Student: The target is a bacterial CYTH domain-containing protein, with this sequence: MALEIERKFLVRDLSITDSLAGERLTQGYLSHDKNATVRVRTTGDTAWLTIKGKTVGATRSEFEYAIPLADAQQMLAELCGAGVIDKTRYRLPQGELCWEIDVFHGDNEGLIVAEIELPSEKTSFEKPAWLGEEVTGETRYYNSALSTKPYKSWP

The starting design is an 84-residue minibinder: GGLGLEDMSPEQLFEFAFNLAEEIDEDAKNGYITEDTFDDYIDTLGYIYNESEKVFMQVKEEWIKKGAKFVVRMFDLAKEEFSQ

Where do they meet?

Tutor: Every structure and outcome here is computed, with nothing measured. The binder's acidic helix 2 faces the target's Lys8, Arg39, Lys52 and Arg60. Binder Phe38 and helix 4 cover the target's stretch from Gly137 to Thr148, with the end of that helix reaching target His32. Binder loops lie along target Glu4 to Glu6 and beside target Val56.

Student: With the start as the reference, what does Glu35Arg/Asp40Pro do?

Tutor: The mutant is a far poorer predicted binder. In the reference, Glu35 and Asp40 form salt bridges with target Lys8 and Lys52. The mutant cannot be placed reliably, so its contacts are unknown. Arginine reverses a charge and proline can distort helix 2, so either could be responsible.

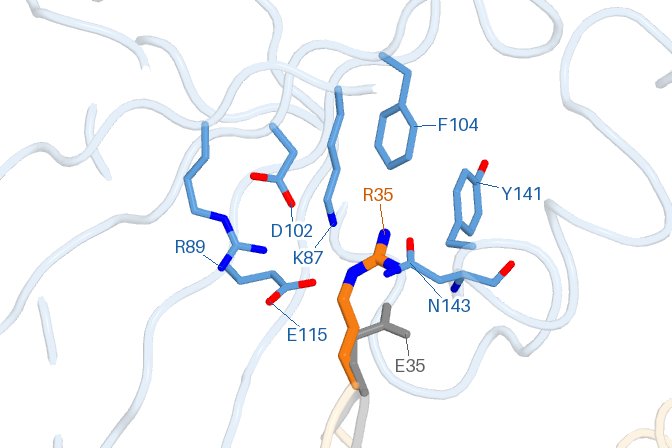
Glu35Arg is overlaid on the reference pose, old side chain gray and new orange, with target residues including Glu115 and Asn143 in blue. The close-ups each come from a single predicted structure, whose polar contacts are dashed; the discussion ignores those that don't recur across predictions.

Student: What about Phe38Ile/Glu80Asn?

Tutor: The calculation strongly disfavors it. Phe38, on helix 2, normally rests against target Thr139, Tyr142 and Ser144, while Glu80 on helix 4 meets target Thr148. No dependable arrangement emerges for the mutant. Isoleucine is hydrophobic too, but may not fill the space of a flat ring.

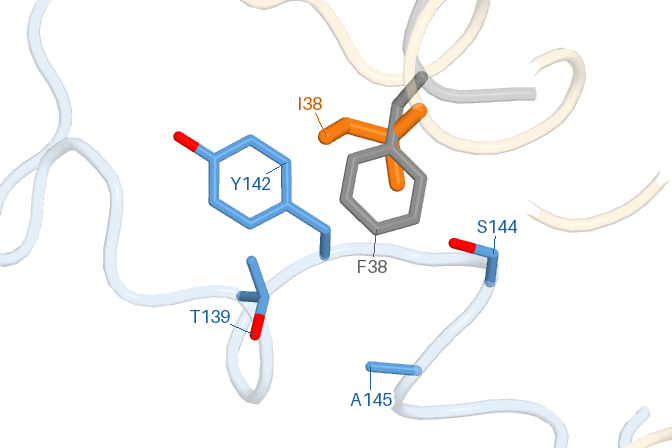
Phe38Ile is shown with target Thr139, Tyr142, Ser144 and Ala145.

Student: And Phe38Asn/Glu80His, at the same positions?

Tutor: It is much less likely to bind, by the model, and again its placement is uncertain. A small polar amide seems a poor substitute for the ring beside target Tyr142, though both mutants also replace Glu80.

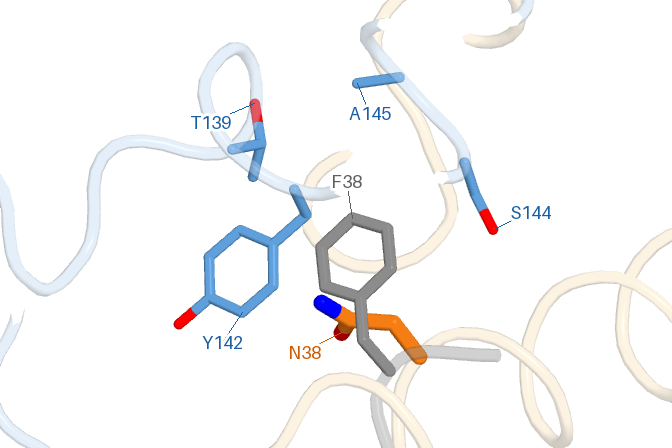
Phe38Asn is overlaid on the reference pose near target Thr139, Tyr142 and Ser144.

Student: How does Tyr47Ala/Glu80Lys fare?

Tutor: It underperforms in silico. Tyr47, on helix 2, lies against target Lys34 to Ala36, Gly53 and Lys54, and hydrogen-bonds to the target backbone. Alanine lacks that reach, and lysine reverses the charge beside target Thr148. Either might matter, but the new contacts cannot be read with confidence.

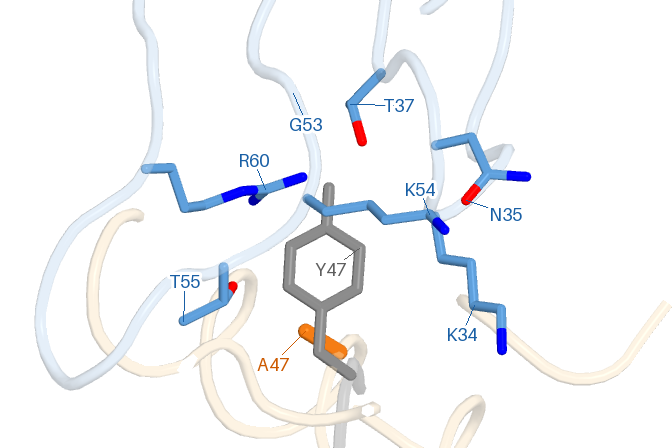
Tyr47Ala is shown with target Lys34, Asn35, Gly53 and Lys54.

Student: What happens with Asn30Ala/Tyr32Lys?

Tutor: The modelled interface improves, and this mutant becomes the reference. Position 30, on helix 1, only grazes target Ile5 and Glu121 before and after. In the following loop, Lys32 leans on target Ile5 as tyrosine did. A positive charge may suit the target's nearby glutamates, but the contacts themselves do not explain the gain.

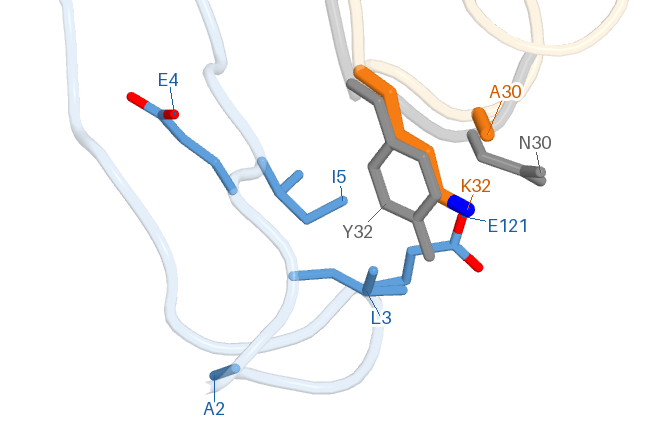
Asn30Ala/Tyr32Lys is shown with target Glu4, Ile5 and Glu121.

Student: And from there, Ala30His/Lys32Asn?

Tutor: That is a poorer predicted binder, so Ala30 and Lys32 stay. His30 gains a hydrogen bond to target Glu121, but Asn32 only brushes target Ala2 to Ile5. Losing a long side chain against that isoleucine may outweigh the new bond.

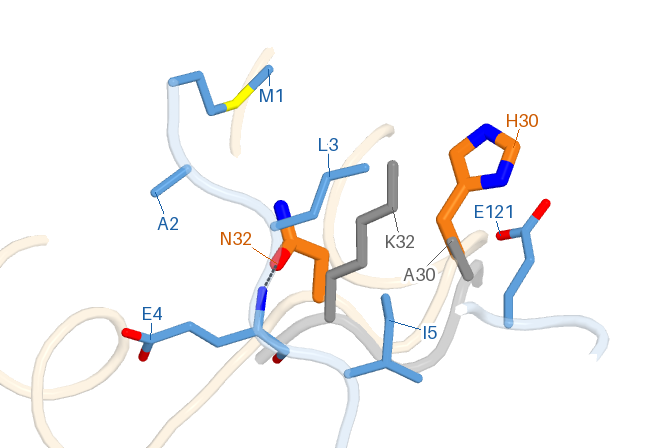
Ala30His/Lys32Asn appears beside target Ala2 to Ile5 and Glu121.

Student: What does Gly4Gln/Asp43Trp do?

Tutor: Predicted binding is about the same, and the reference stands. On helix 2, Trp43 trades a salt bridge with target Arg60 for contact with target Tyr29 and His32, still touching Thr37 there. Those effects may cancel. Gln4, in the binder's opening loop, merely skims target Lys54 to Val56.

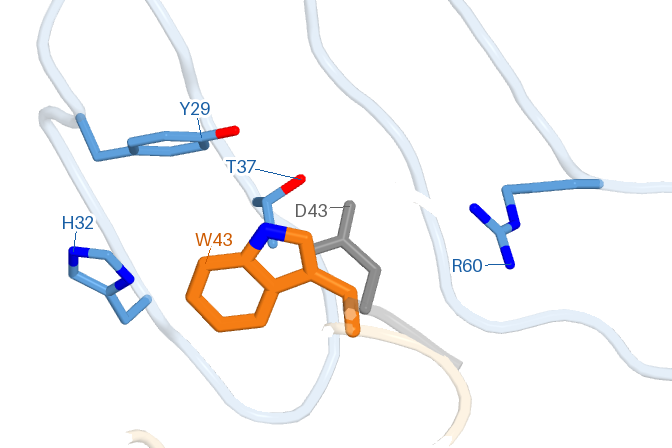
Asp43Trp is shown with target Tyr29, His32, Thr37 and Arg60.

Student: And Glu35Asp/Phe82Tyr?

Tutor: The calculation has no real preference, so neither replacement is kept. The shorter Asp35 loses target Lys8 and Tyr142 but keeps a hydrogen bond to the backbone of target Asn143. On helix 4, Tyr82 adds a hydrogen bond to target His32 while leaving target Thr37.

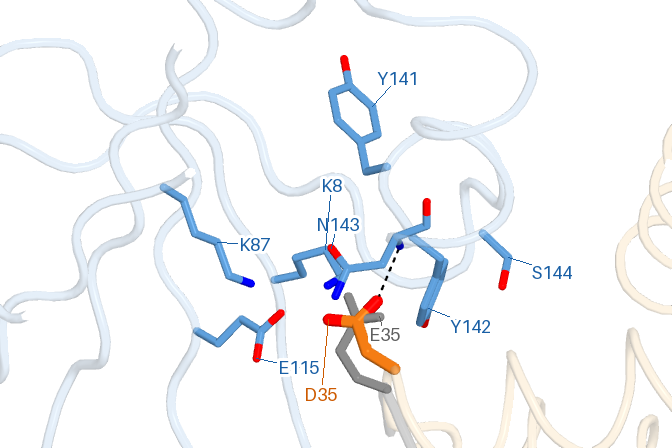
Glu35Asp appears with target Lys8, Glu115, Tyr142 and Asn143.

Student: What about Lys32Leu/Phe82Tyr?

Tutor: The modelled interface deteriorates. Leu32 shifts from target Ile5 to Glu4, while Tyr82 touches target His32 and Thr37 just as phenylalanine does. Since Tyr82 is tolerated in the previous pair, losing Lys32 is the likelier cause.

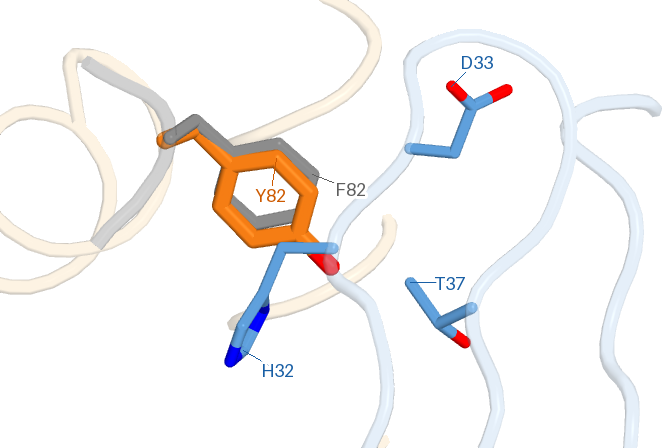
Phe82Tyr is shown with target His32, Asp33 and Thr37.

Student: How does Arg73Asp/Glu81Ile compare?

Tutor: It outperforms the reference by a wide margin in silico and takes its place. Both replacements are on helix 4. Asp73 touches target Thr139, as arginine did. Ile81 gives up hydrogen bonds to target His32 and Thr148 and sits against that histidine instead. A nonpolar side chain may avoid the cost of partly burying a charge, but neither replacement is tested alone.

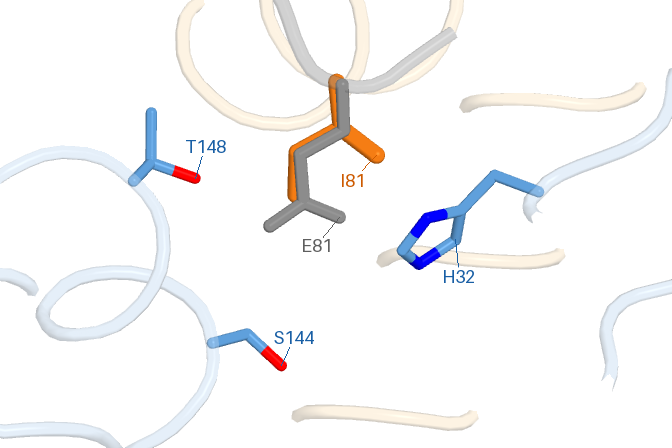
Glu81Ile is shown with target His32, Ser144 and Thr148.

Student: What does Asp43Ile/Tyr47Asp do?

Tutor: The calculation favors it, making it the new reference. Ile43 exchanges aspartate's polar bonds for packing against target Thr37, Lys52 and Arg60. Asp47 gives up tyrosine's broad contacts and hydrogen-bonds to the side chain and backbone of target Thr55. Elsewhere, binder Leu3 and Thr44 gain hydrogen bonds to target Gly57 and Arg60, while binder Glu6 and Glu35 lose salt bridges. The benefit may come from this resettling as a whole.

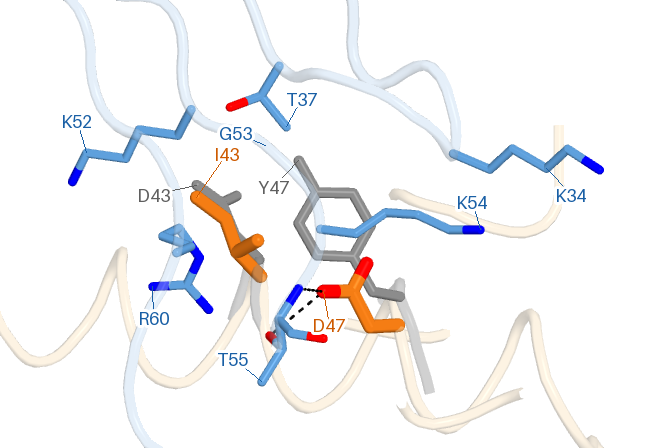
Asp43Ile/Tyr47Asp appears with target Thr37, Lys52, Thr55 and Arg60.

Student: And Gly31Asn/Ile43Thr?

Tutor: It is about as likely to bind, by the model, so the reference holds. In the loop, Asn31 preserves the backbone hydrogen bond with target Glu6 and reaches target Thr136. The smaller Thr43 retains only target Arg60, while binder Asp39 swaps its bond to target Ser144 for a salt bridge with target Lys52.

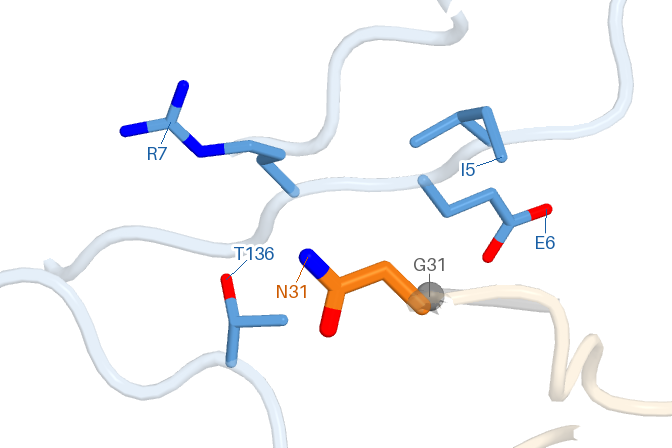
Gly31Asn is shown with target Glu6 and Thr136.

Student: What comes of Phe38Tyr/Asp40Glu?

Tutor: The modelled interface deteriorates sharply. Tyr38 still meets target Thr139 and Tyr142 but loses Ser144. Glu40 keeps the salt bridge to target Lys52 but loses aspartate's links to target Arg60. An extra hydroxyl and a longer acid are modest changes, which suggests a close fit at one or both positions.

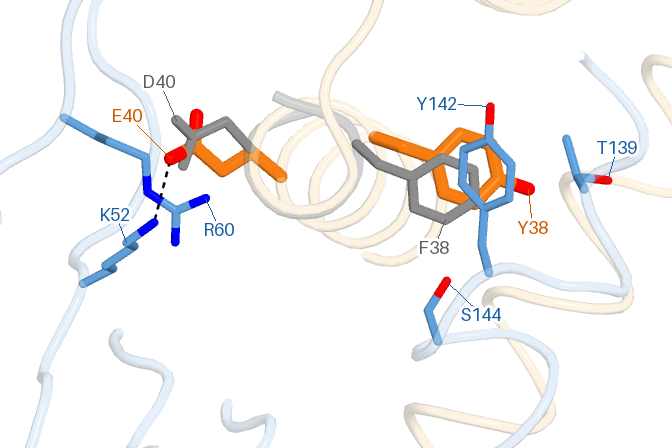
Phe38Tyr/Asp40Glu appears with target Lys52, Arg60, Tyr142 and Ser144.

Student: And Asp39Glu/Phe70His?

Tutor: This mutant is a much poorer predicted binder. On helix 2, Glu39 keeps target Arg39 and adds target Tyr29 and Lys52, but drops the hydrogen bond to target Ser144. On helix 4, Phe70 covers target Gly137, Thr139 and Tyr142, whereas His70 makes no lasting contact. The added interactions apparently cannot repay those losses.

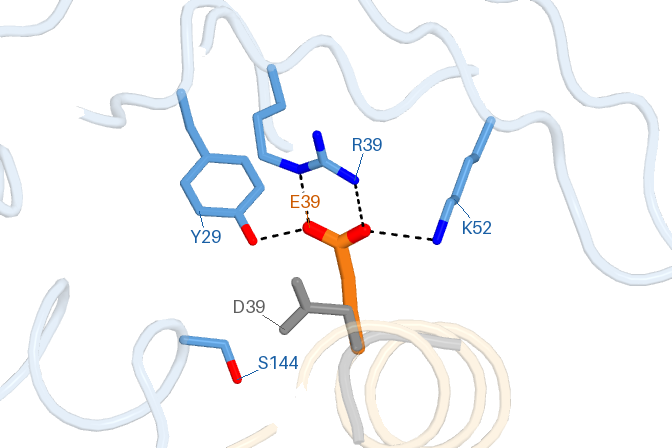
Asp39Glu is shown with target Tyr29, Arg39, Lys52 and Ser144.

Student: How about Gly2Asn/Asp47Glu?

Tutor: It performs much like the reference in silico and is not carried forward. Glu47 preserves the hydrogen bonds to target Thr55 and reaches target Lys54 and Arg60, with no evident benefit from the added salt bridge. Binder position 2 stays at the fringe of target Val56 and Gly57.

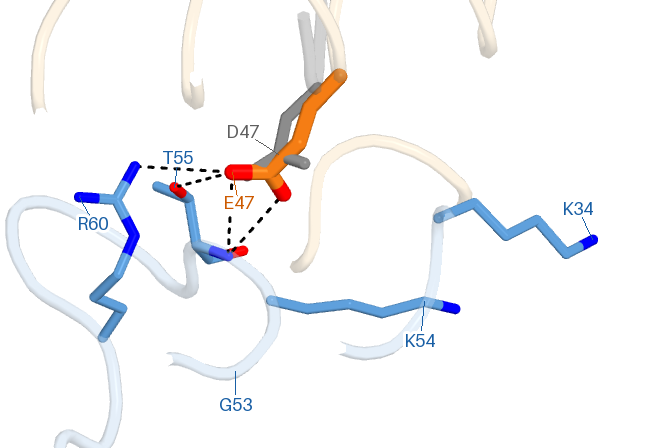
Asp47Glu appears with target Lys54, Thr55 and Arg60.

Student: And Leu3Gln/Gly4Ala?

Tutor: The modelled interface is neither better nor worse, leaving the reference in place. Gln3 keeps the hydrogen bond to target Gly57, which joins two backbones and so probably depends little on the side chain. Ala4, like glycine, hardly reaches target Thr55 and Val56.

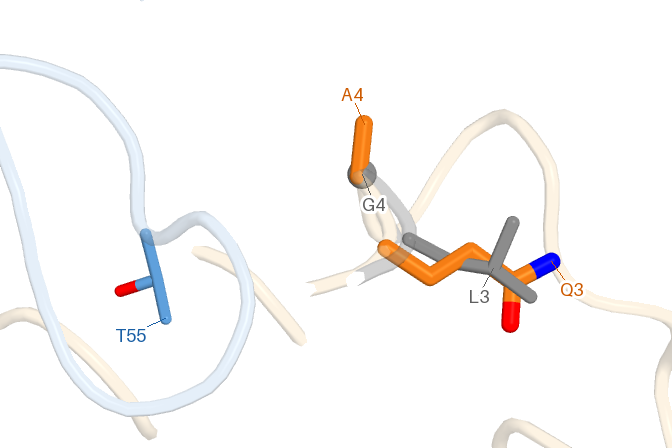
Leu3Gln/Gly4Ala is shown near target Thr55.

Student: Which design ranks highest overall?

Tutor: The one carrying Asn30Ala/Tyr32Lys/Asp43Ile/Tyr47Asp/Arg73Asp/Glu81Ile. It is a far better predicted binder than the start, with a confidently modelled interface. Its sequence is: GGLGLEDMSPEQLFEFAFNLAEEIDEDAKAGKITEDTFDDYIITLGDIYNESEKVFMQVKEEWIKKGAKFVVDMFDLAKEIFSQ

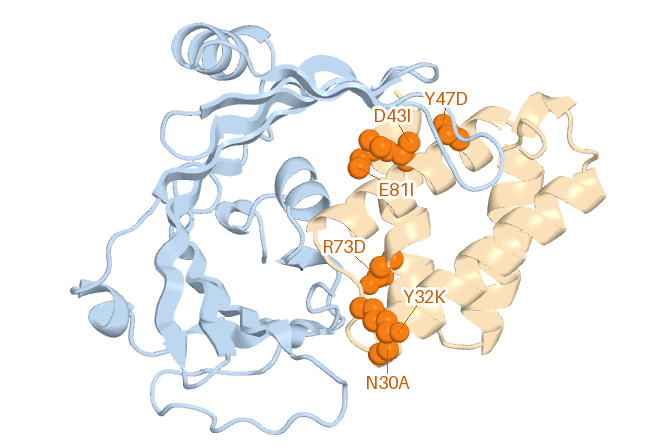
The final complex shows the target in pale blue and the binder in pale orange, with side chains that differ from the start as orange spheres.

Student: So what does this target want from a binder?

Tutor: The predictions favor Phe38 and Phe70 against target Thr139 and Tyr142, and the short acids Asp39 and Asp40 facing target Arg39, Lys52 and Arg60. They also favor Lys32 beside target Ile5, together with Ala30; nonpolar Ile81 at target His32, together with Asp73; and an acid at 47 bonding to target Thr55, together with Ile43. Binder positions 2 to 4, 31 and 43 appear more tolerant.

The calculation disfavors mutants that replace Phe38 or Phe70, lengthen Asp39 or Asp40, remove Lys32, or put arginine at 35 with proline at 40. Every mutant lacking Glu80 also falls behind, including the one with alanine at 47. Because the replacements come in pairs, these preferences are firmer for each pair than for any single residue.